Antibody variants against a Bacillaceae HMA domain-containing protein

The target is an HMA domain-containing protein from Bacillaceae, with the sequence: MMKAVLQIEPLGCAGCVKKIEDHLSQLNGVKSVNVFPQLGKVRMVFDQTKVNEERLEKTMSTLGFPVISIRN

The starting antibody Fv, numbered sequentially along each chain, is: VH: EVQLQQSGPGLVKPSQTLSLTCAISGDSISSRVVFWNWIRQSPSRGLEWLGRTYVRYAQVNDYAVSVKSRITINPDTSKNQFSLQLNSVTPEDTAVYYCARMSYLTIGGSLYRYTDVWGQGTMVTVSS VL: QAVVTQPASVSGSPGQSITISCTGTSSDVLYYGGVSWYQQHPGKAPKLIIYENSNRPSGISYRFSGSKSGNTASLTISGLQAEDEANYYCSSYGGGLSFGGGTKVTVL

Structure prediction before any mutation:
Amino acid sequence: MMKAVLQIEPLGCAGCVKKIEDHLSQLNGVKSVNVFPQLGKVRMVFDQTKVNEERLEKTMSTLGFPVISIRN
Amino acid sequence: EVQLQQSGPGLVKPSQTLSLTCAISGDSISSRVVFWNWIRQSPSRGLEWLGRTYVRYAQVNDYAVSVKSRITINPDTSKNQFSLQLNSVTPEDTAVYYCARMSYLTIGGSLYRYTDVWGQGTMVTVSS
Amino acid sequence: QAVVTQPASVSGSPGQSITISCTGTSSDVLYYGGVSWYQQHPGKAPKLIIYENSNRPSGISYRFSGSKSGNTASLTISGLQAEDEANYYCSSYGGGLSFGGGTKVTVL
């Protein structure tokens, strides 16, 4: 299991939080997703044998939330 | 050194499409920490942000509400350029148009953002 | 359209300090985003002089300083010089970039 924090722009809408949580949680290997909208942080726990940081970043970009940095 | 070089016509007739291009040197259009913007300036409205594009893994565009129905920003990753198209222009679209780089920096968990590089500006006049 | 406001003009004599205000049009406008300041001389593109309230980019004189308190940001130019005569714009970030109307600084 691997932990990561994705930095995005701070979010101003509650619907954006659910959109991120729902789509990331659907990815095979993702164990948990916690979104901190005022900080623009997305805390992830995932199985690195099933999903990697690149796929998490691509998913976020496709949802319209570019990932500025990733911290492990 | 990062530079933004603008090109495009300076005169556009009403109802036509305004088209401008911004060429990037010294940086990549697909950089993770950068958004590419179009901003315009007129005596009556001052500086006005029009929109931006981000293109690392997917194109993410945001447009100002005031122009959202008429604007398109297109990145061209193969040429390291991005363009502005503004449809159905009127004399109110007369302005100096700038492209600009907005950079992001994360230090100690804090997010910093700044628009540090501007193109030279293109005066566009909309007149019959 | 502006979500931030600035005075139209400010003047000072050489060597003095002047301050330009940037105030949100509603009480929480500046809460979520940092304020940036730009200097613009006639015929030239805006130049970033302060970002995220108080940070100076490399190459910007220490005579320029910025602060934010509540819903008002301020740019201070100390030791005013003839070359400081220009237009100055504040901007805020919140769902996009918003600019103030600009302040003409005149050096007397």

Every structure and binding outcome described here is a computed prediction, and none has been measured.

The first mutant combines heavy Y54R, Y104N and T106H, and is predicted to bind much worse than the starting design. Originally, heavy Y54 rests against the target's P66, and heavy Y104 in CDR-H3 hydrogen bonds to the target's E9 while lying against E9 and I68. Heavy T106 only grazes the target. The mutant cannot be placed reliably, so its contacts are unknown, but removing both aromatic rings is a plausible cause.

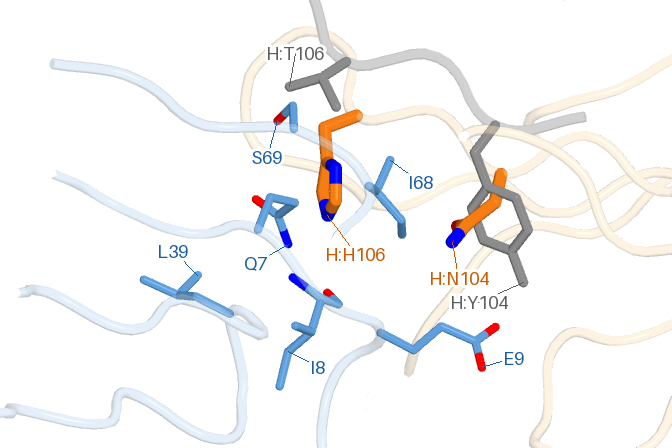
Heavy T106H and Y104N, overlaid on the earlier design's pose near target Q7, E9 and I68, with old side chains gray, new ones orange and target residues blue. In every panel, a dashed line is a polar contact in that particular model; some don't hold up in repeat predictions, and the text doesn't count them.

Heavy Y57D with T106A is predicted to bind worse. Heavy Y57 in CDR-H2 lies against the target's helical residues E57 and K58. Aspartate puts a negative charge beside E57, and neighboring heavy R56 loses its salt bridge to that glutamate. Repulsion is the likely explanation, since heavy A106 makes the same faint contacts as the threonine.

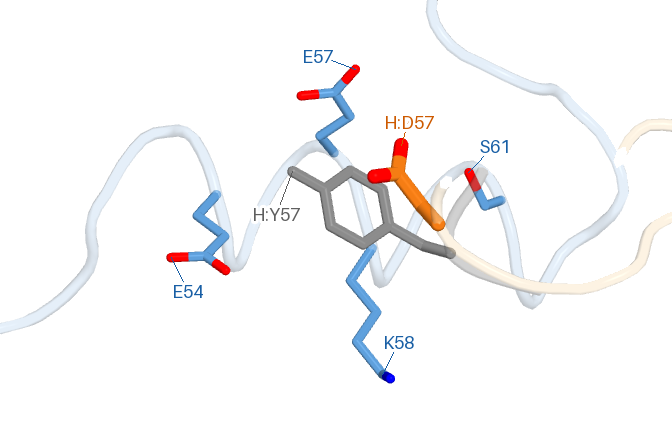
Heavy Y57D beside target E54, E57, K58 and S61.

With heavy R56N and Y104Q, predicted binding is much worse. R56 supplied a salt bridge to the target's E57, and Y104 contacted its E9 and I68. No dependable pose emerges, though the amides can replace neither the arginine's charge nor the tyrosine's broad ring, and either loss could matter.

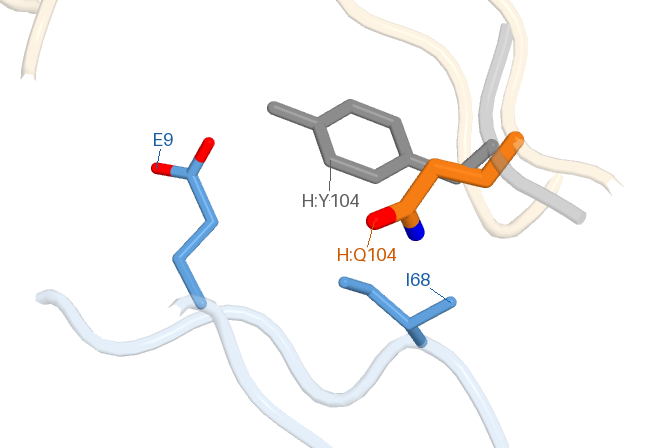
Heavy Y104Q, overlaid on the earlier design's pose, with target E9 and I68.

The mutant carrying heavy V33T, heavy T106V and light N55Y is predicted to bind better, and becomes the best design so far. Heavy V106 settles against the target's Q7, where threonine only brushed Q7, I68 and S69, and heavy L111 shifts from I68 to Q7 and P10. Exchanging a hydroxyl for a methyl may help the loop fit this strand, though the effect is not isolated. Heavy position 33 still just skims I68, and light position 55 stays off the target.

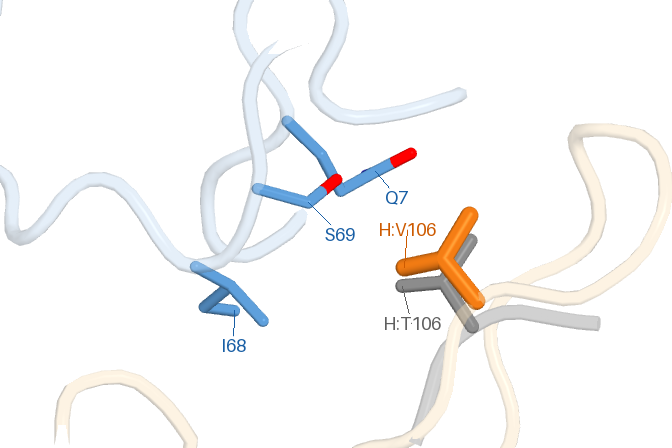
Heavy T106V with target Q7, I68 and S69.

Applied to that design, heavy T33V, heavy R56K and light Y31F give a mutant predicted to bind worse. Heavy K56 only grazes the target's E57 and S61, where arginine lay against E57 and formed a salt bridge. Lysine keeps the charge but may lack the reach and geometry of the guanidinium group. Light F31 also loses a faint contact with the target's Q38, and heavy V106 leaves Q7.

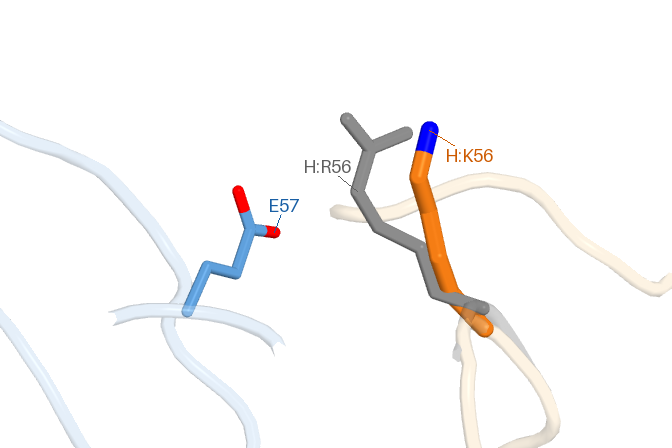
Heavy R56K beside target E57.

Heavy S31K, heavy S110N and light G94F together are predicted to bind better, and are carried forward into the best design so far. None of these positions holds a lasting contact with the target before or after. Light Y32 in CDR-L1 gains a hydrogen bond to the target's Q38, which suggests an indirect effect on the loops without showing which change is responsible.

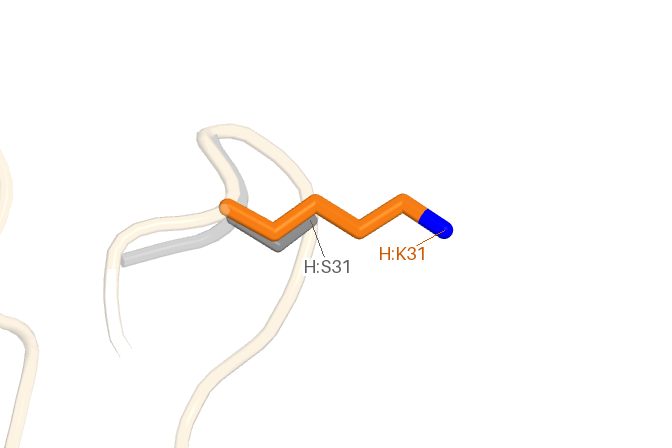
Heavy S31K, with no target residue near enough to draw.

The pair heavy R32E and F35N, both in CDR-H1, is predicted to bind much worse. Heavy R32 formed a salt bridge with the target's E57 and lay along V67 and I68; glutamate loses the bridge and only skims that hydrophobic pair. Heavy F35 covered the target's P66, whereas asparagine merely brushes E9. The lost charge pairing and nonpolar contact probably both contribute.

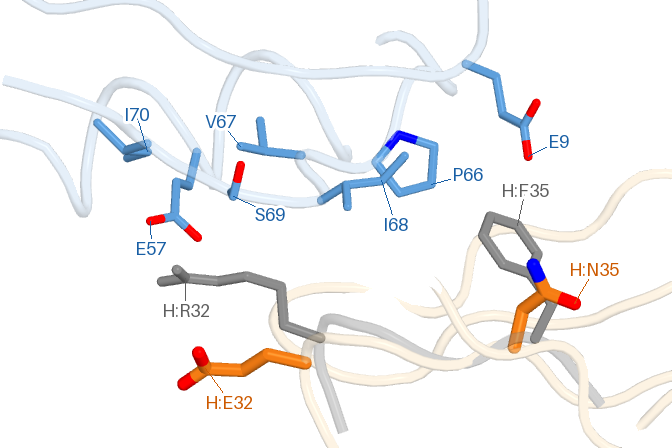
Heavy R32E and F35N with target E9, E57, P66, V67 and I68.

Combining heavy F35Y, R56K and Y57R also gives much worse predicted binding. Heavy R57 forms salt bridges with the target's E54 and E57, but gives up the tyrosine's contact with K58. Heavy K56 loses the bridge to E57, heavy Y35 has only glancing contact with E9 and P66, and heavy R113 loses a bridge to E9. The new charge pairs apparently cannot make up for what is disturbed.

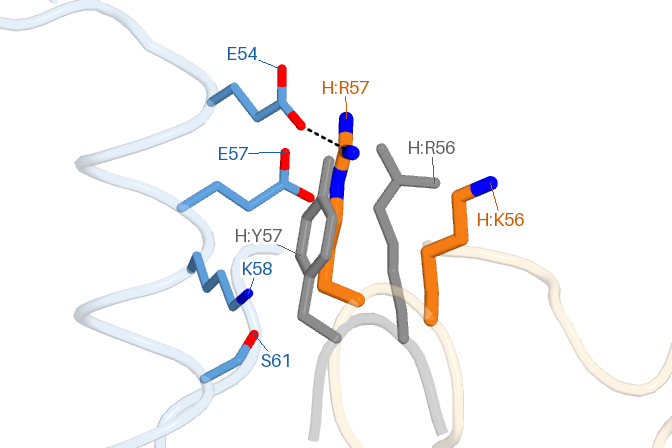
Heavy Y57R and R56K with target E54, E57, K58 and S61.

Heavy V106K with L111I is predicted to bind worse. Heavy K106 trades the valine's contact with the target's Q7 for a hydrogen bond to S69, but brings a positive charge close to R71, which may offset that bond. Heavy I111 keeps the leucine's contact with Q7 but lets go of P10. Light Y32 and Y93 also lose their contacts with the target's Q38 and E9, respectively.

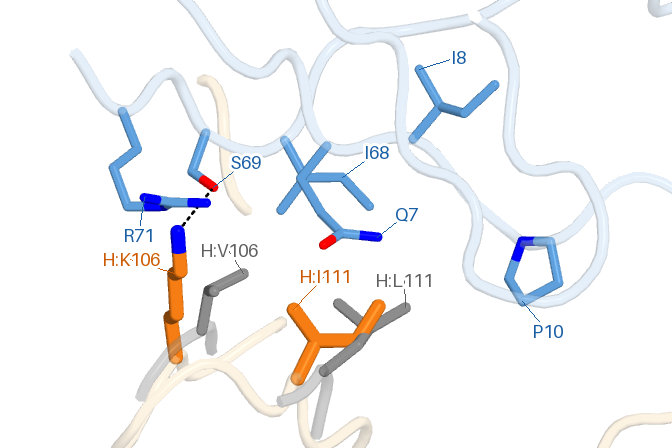
Heavy L111I and V106K with target Q7, P10, S69 and R71.

For heavy R52A with light Y32D, the prediction is much worse binding. Heavy R52 in CDR-H2 formed a salt bridge with the target's E9, and light Y32 lay against and hydrogen bonded to Q38. Neither short replacement keeps a contact, and heavy V106 and L111 slip off Q7. Leaving E9 without this arginine may be costly, though the two changes cannot be separated.

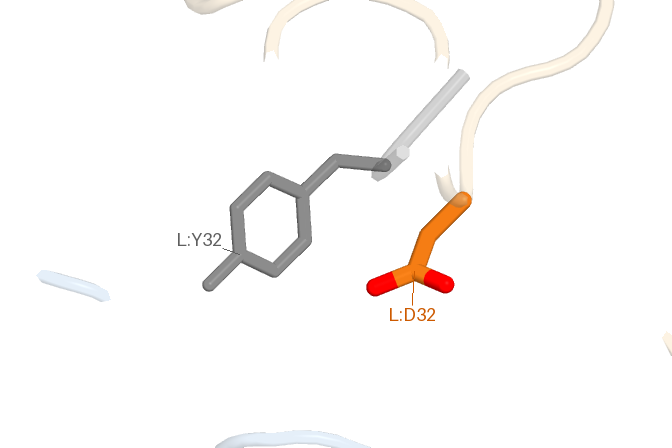
Light Y32D, with the old binder overlaid on the new pose and no target residue near enough to draw.

The next mutant, heavy T33I, heavy Y104V and light Y31S, is predicted to bind worse. Heavy V104 still meets the target's I68 but loses both the hydrogen bond and the close contact with E9, suggesting that a small hydrophobic group does only part of the tyrosine's job. Heavy I33 and light S31 make only faint contacts. Elsewhere, heavy F35 and R113 close in on E9, while heavy R32 leaves V67 and I68 and heavy A58 leaves S61.

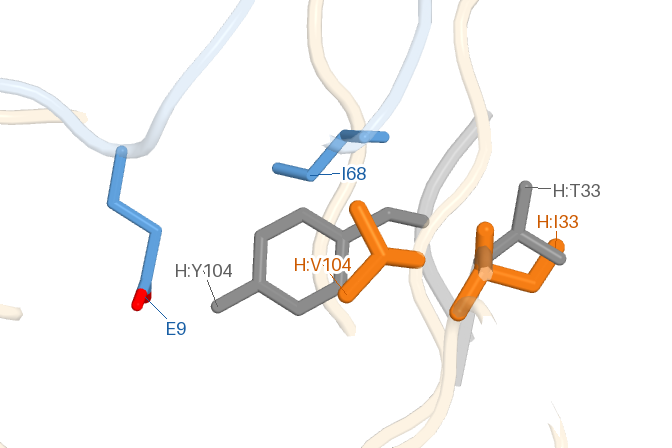
Heavy Y104V and T33I with target E9 and I68.

Heavy A58P, heavy L111F and light Y32H are together predicted to bind much worse. Heavy P58 keeps the alanine's contact with the target's S61, and heavy F111 extends from Q7 and P10 onto E9 and I68. Light H32 loses Q38, and heavy R32 loses V67. These contacts do not readily explain so large a drop; proline may strain CDR-H2, or the larger ring may fit poorly despite touching more.

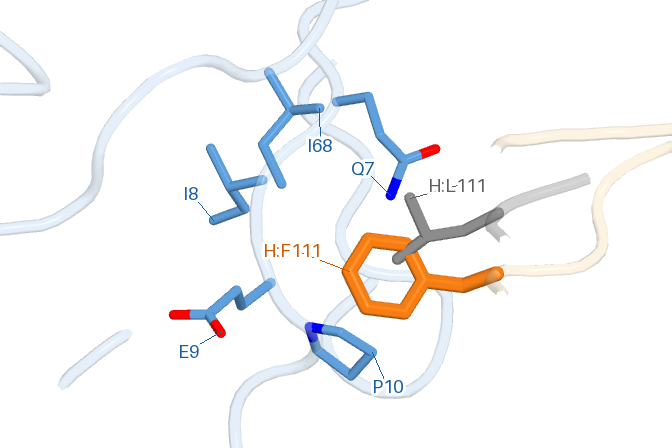
Heavy L111F with target Q7, E9, P10 and I68.

With heavy V34A and M102D, the antibody is predicted to bind better, and this becomes the best design so far. Neither position holds onto the target before or after. Heavy F35 gains contact with the target's E9, while heavy V106 leaves Q7 and light Y32 leaves Q38, so those two contacts appear dispensable. The contacts alone do not account for the gain, which may come from how the loops are supported.

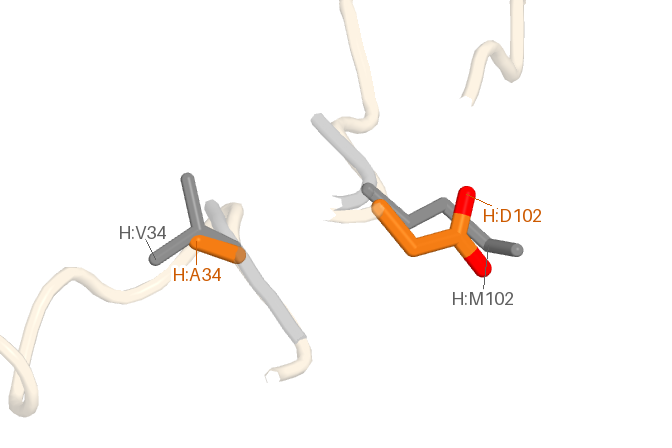
Heavy V34A and M102D, with no target residue near enough to draw.

Light Y31A with L97E is predicted to bind about the same, and is not carried forward. Both positions are clear of the target with either side chain, which may explain the tolerance. Heavy F35 loses its contact with the target's E9 at no evident cost.

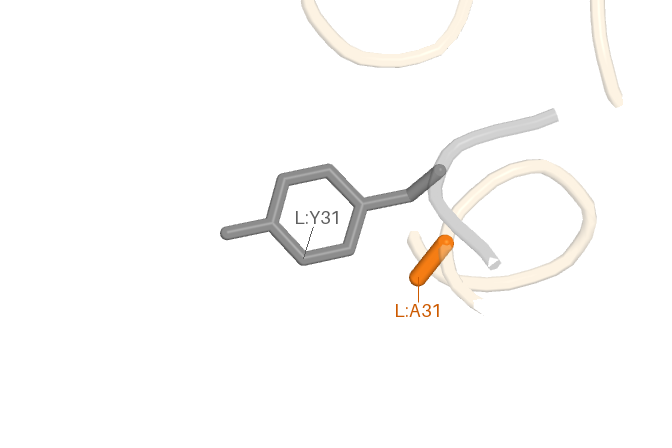
Light Y31A, with no target residue near enough to draw.

Heavy R32W with L111Y is predicted to bind much worse. The changes replace the arginine that engages the target's E57, V67 and I68, and the leucine against Q7. The pose is too uncertain to read new contacts, but tryptophan cannot form the salt bridge, and both rings may be hard to accommodate.

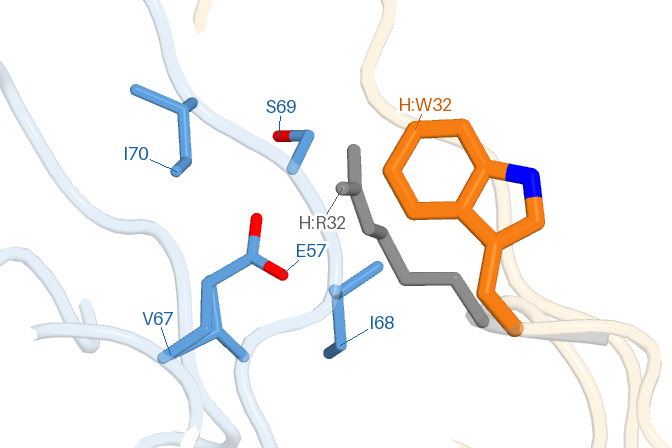
Heavy R32W with target E57, V67 and I68.

Predicted binding is also much worse for heavy T33Y, Y104S and L111Y. Heavy Y33 spreads over the target's V67, I68 and S69, where threonine only grazed I68, and heavy Y111 adds I68 to its Q7 contact. However, heavy S104 loses E9 and only skims I68, and heavy R32 comes away from V67 and I68. The added rings seem to displace existing contacts without replacing what Y104 provided.

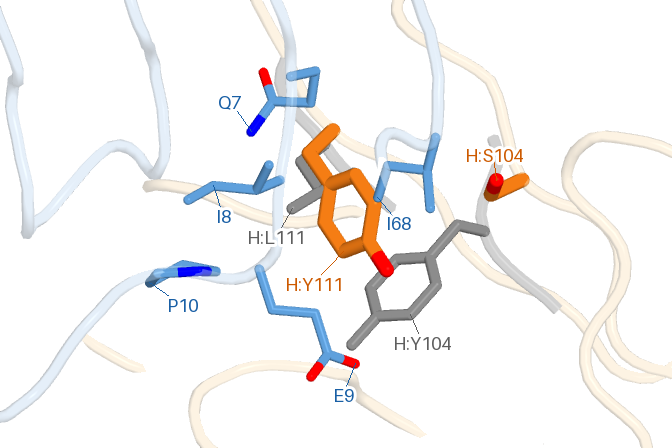
Heavy L111Y and Y104S with target Q7, E9 and I68.

The mutant with heavy R32F and L111T is predicted to bind much worse. Phenylalanine cannot pair with the target's E57 as arginine did, and threonine offers less nonpolar surface than the leucine against Q7. No reliable pose is available to confirm either explanation, but lost charge pairing fits every replacement tried at heavy R32.

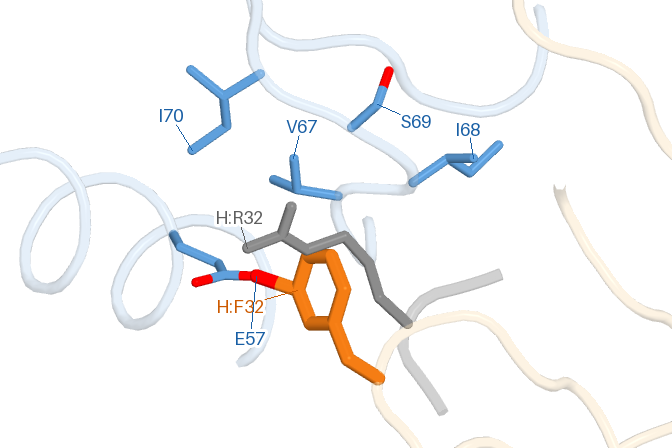
Heavy R32F with target E57, V67 and I68.

The best design overall carries heavy S31K, V33T, V34A, M102D, T106V and S110N, with light N55Y and G94F. It is predicted to bind much better than the starting design, with a confidently modelled interface.

Its sequence is: VH: EVQLQQSGPGLVKPSQTLSLTCAISGDSISKRTAFWNWIRQSPSRGLEWLGRTYVRYAQVNDYAVSVKSRITINPDTSKNQFSLQLNSVTPEDTAVYYCARDSYLVIGGNLYRYTDVWGQGTMVTVSS VL: QAVVTQPASVSGSPGQSITISCTGTSSDVLYYGGVSWYQQHPGKAPKLIIYENSYRPSGISYRFSGSKSGNTASLTISGLQAEDEANYYCSSYFGGLSFGGGTKVTVL

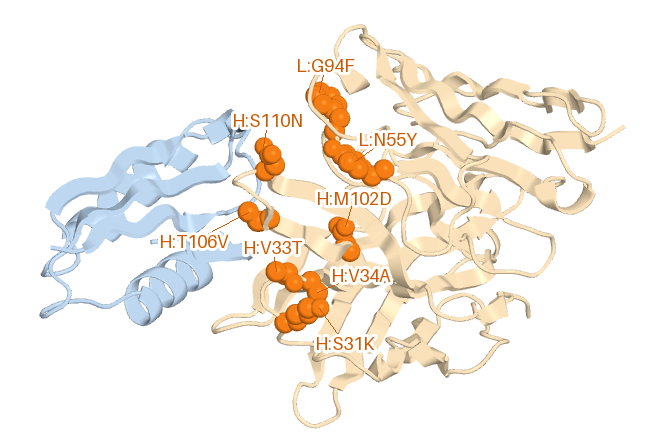
The final complex, with the target pale blue, the binder pale orange and side chains that differ from the start shown as orange spheres.

The predictions favor a heavy-chain interface built around the target's E9 and E57 and the nonpolar stretch from P66 to I68. Arginines suit both glutamates: heavy R32 and R56 pair with E57, and heavy R52 and R113 with E9. Heavy R32 also lies along V67 and I68, and heavy Y104 combines a hydrogen bond to E9 with a ring against I68. Heavy F35, Y54 and V60 cover P66, while heavy Y57 and the small A58 meet the target's helix. Leucine is the preferred residue at heavy 111, against Q7, and the backbone of heavy G109 hydrogen bonds to the target's K41.

The predictions disfavor lysine at heavy 56, smaller residues at heavy 104, aromatic rings at heavy 32 or 111, negative charge near the target's E57 and positive charge near its R71. Because every mutant combines changes, these preferences are inferred from patterns, and extra contacts alone are a poor guide. The predicted gains all come from keeping the main contacting residues and changing positions around or behind them.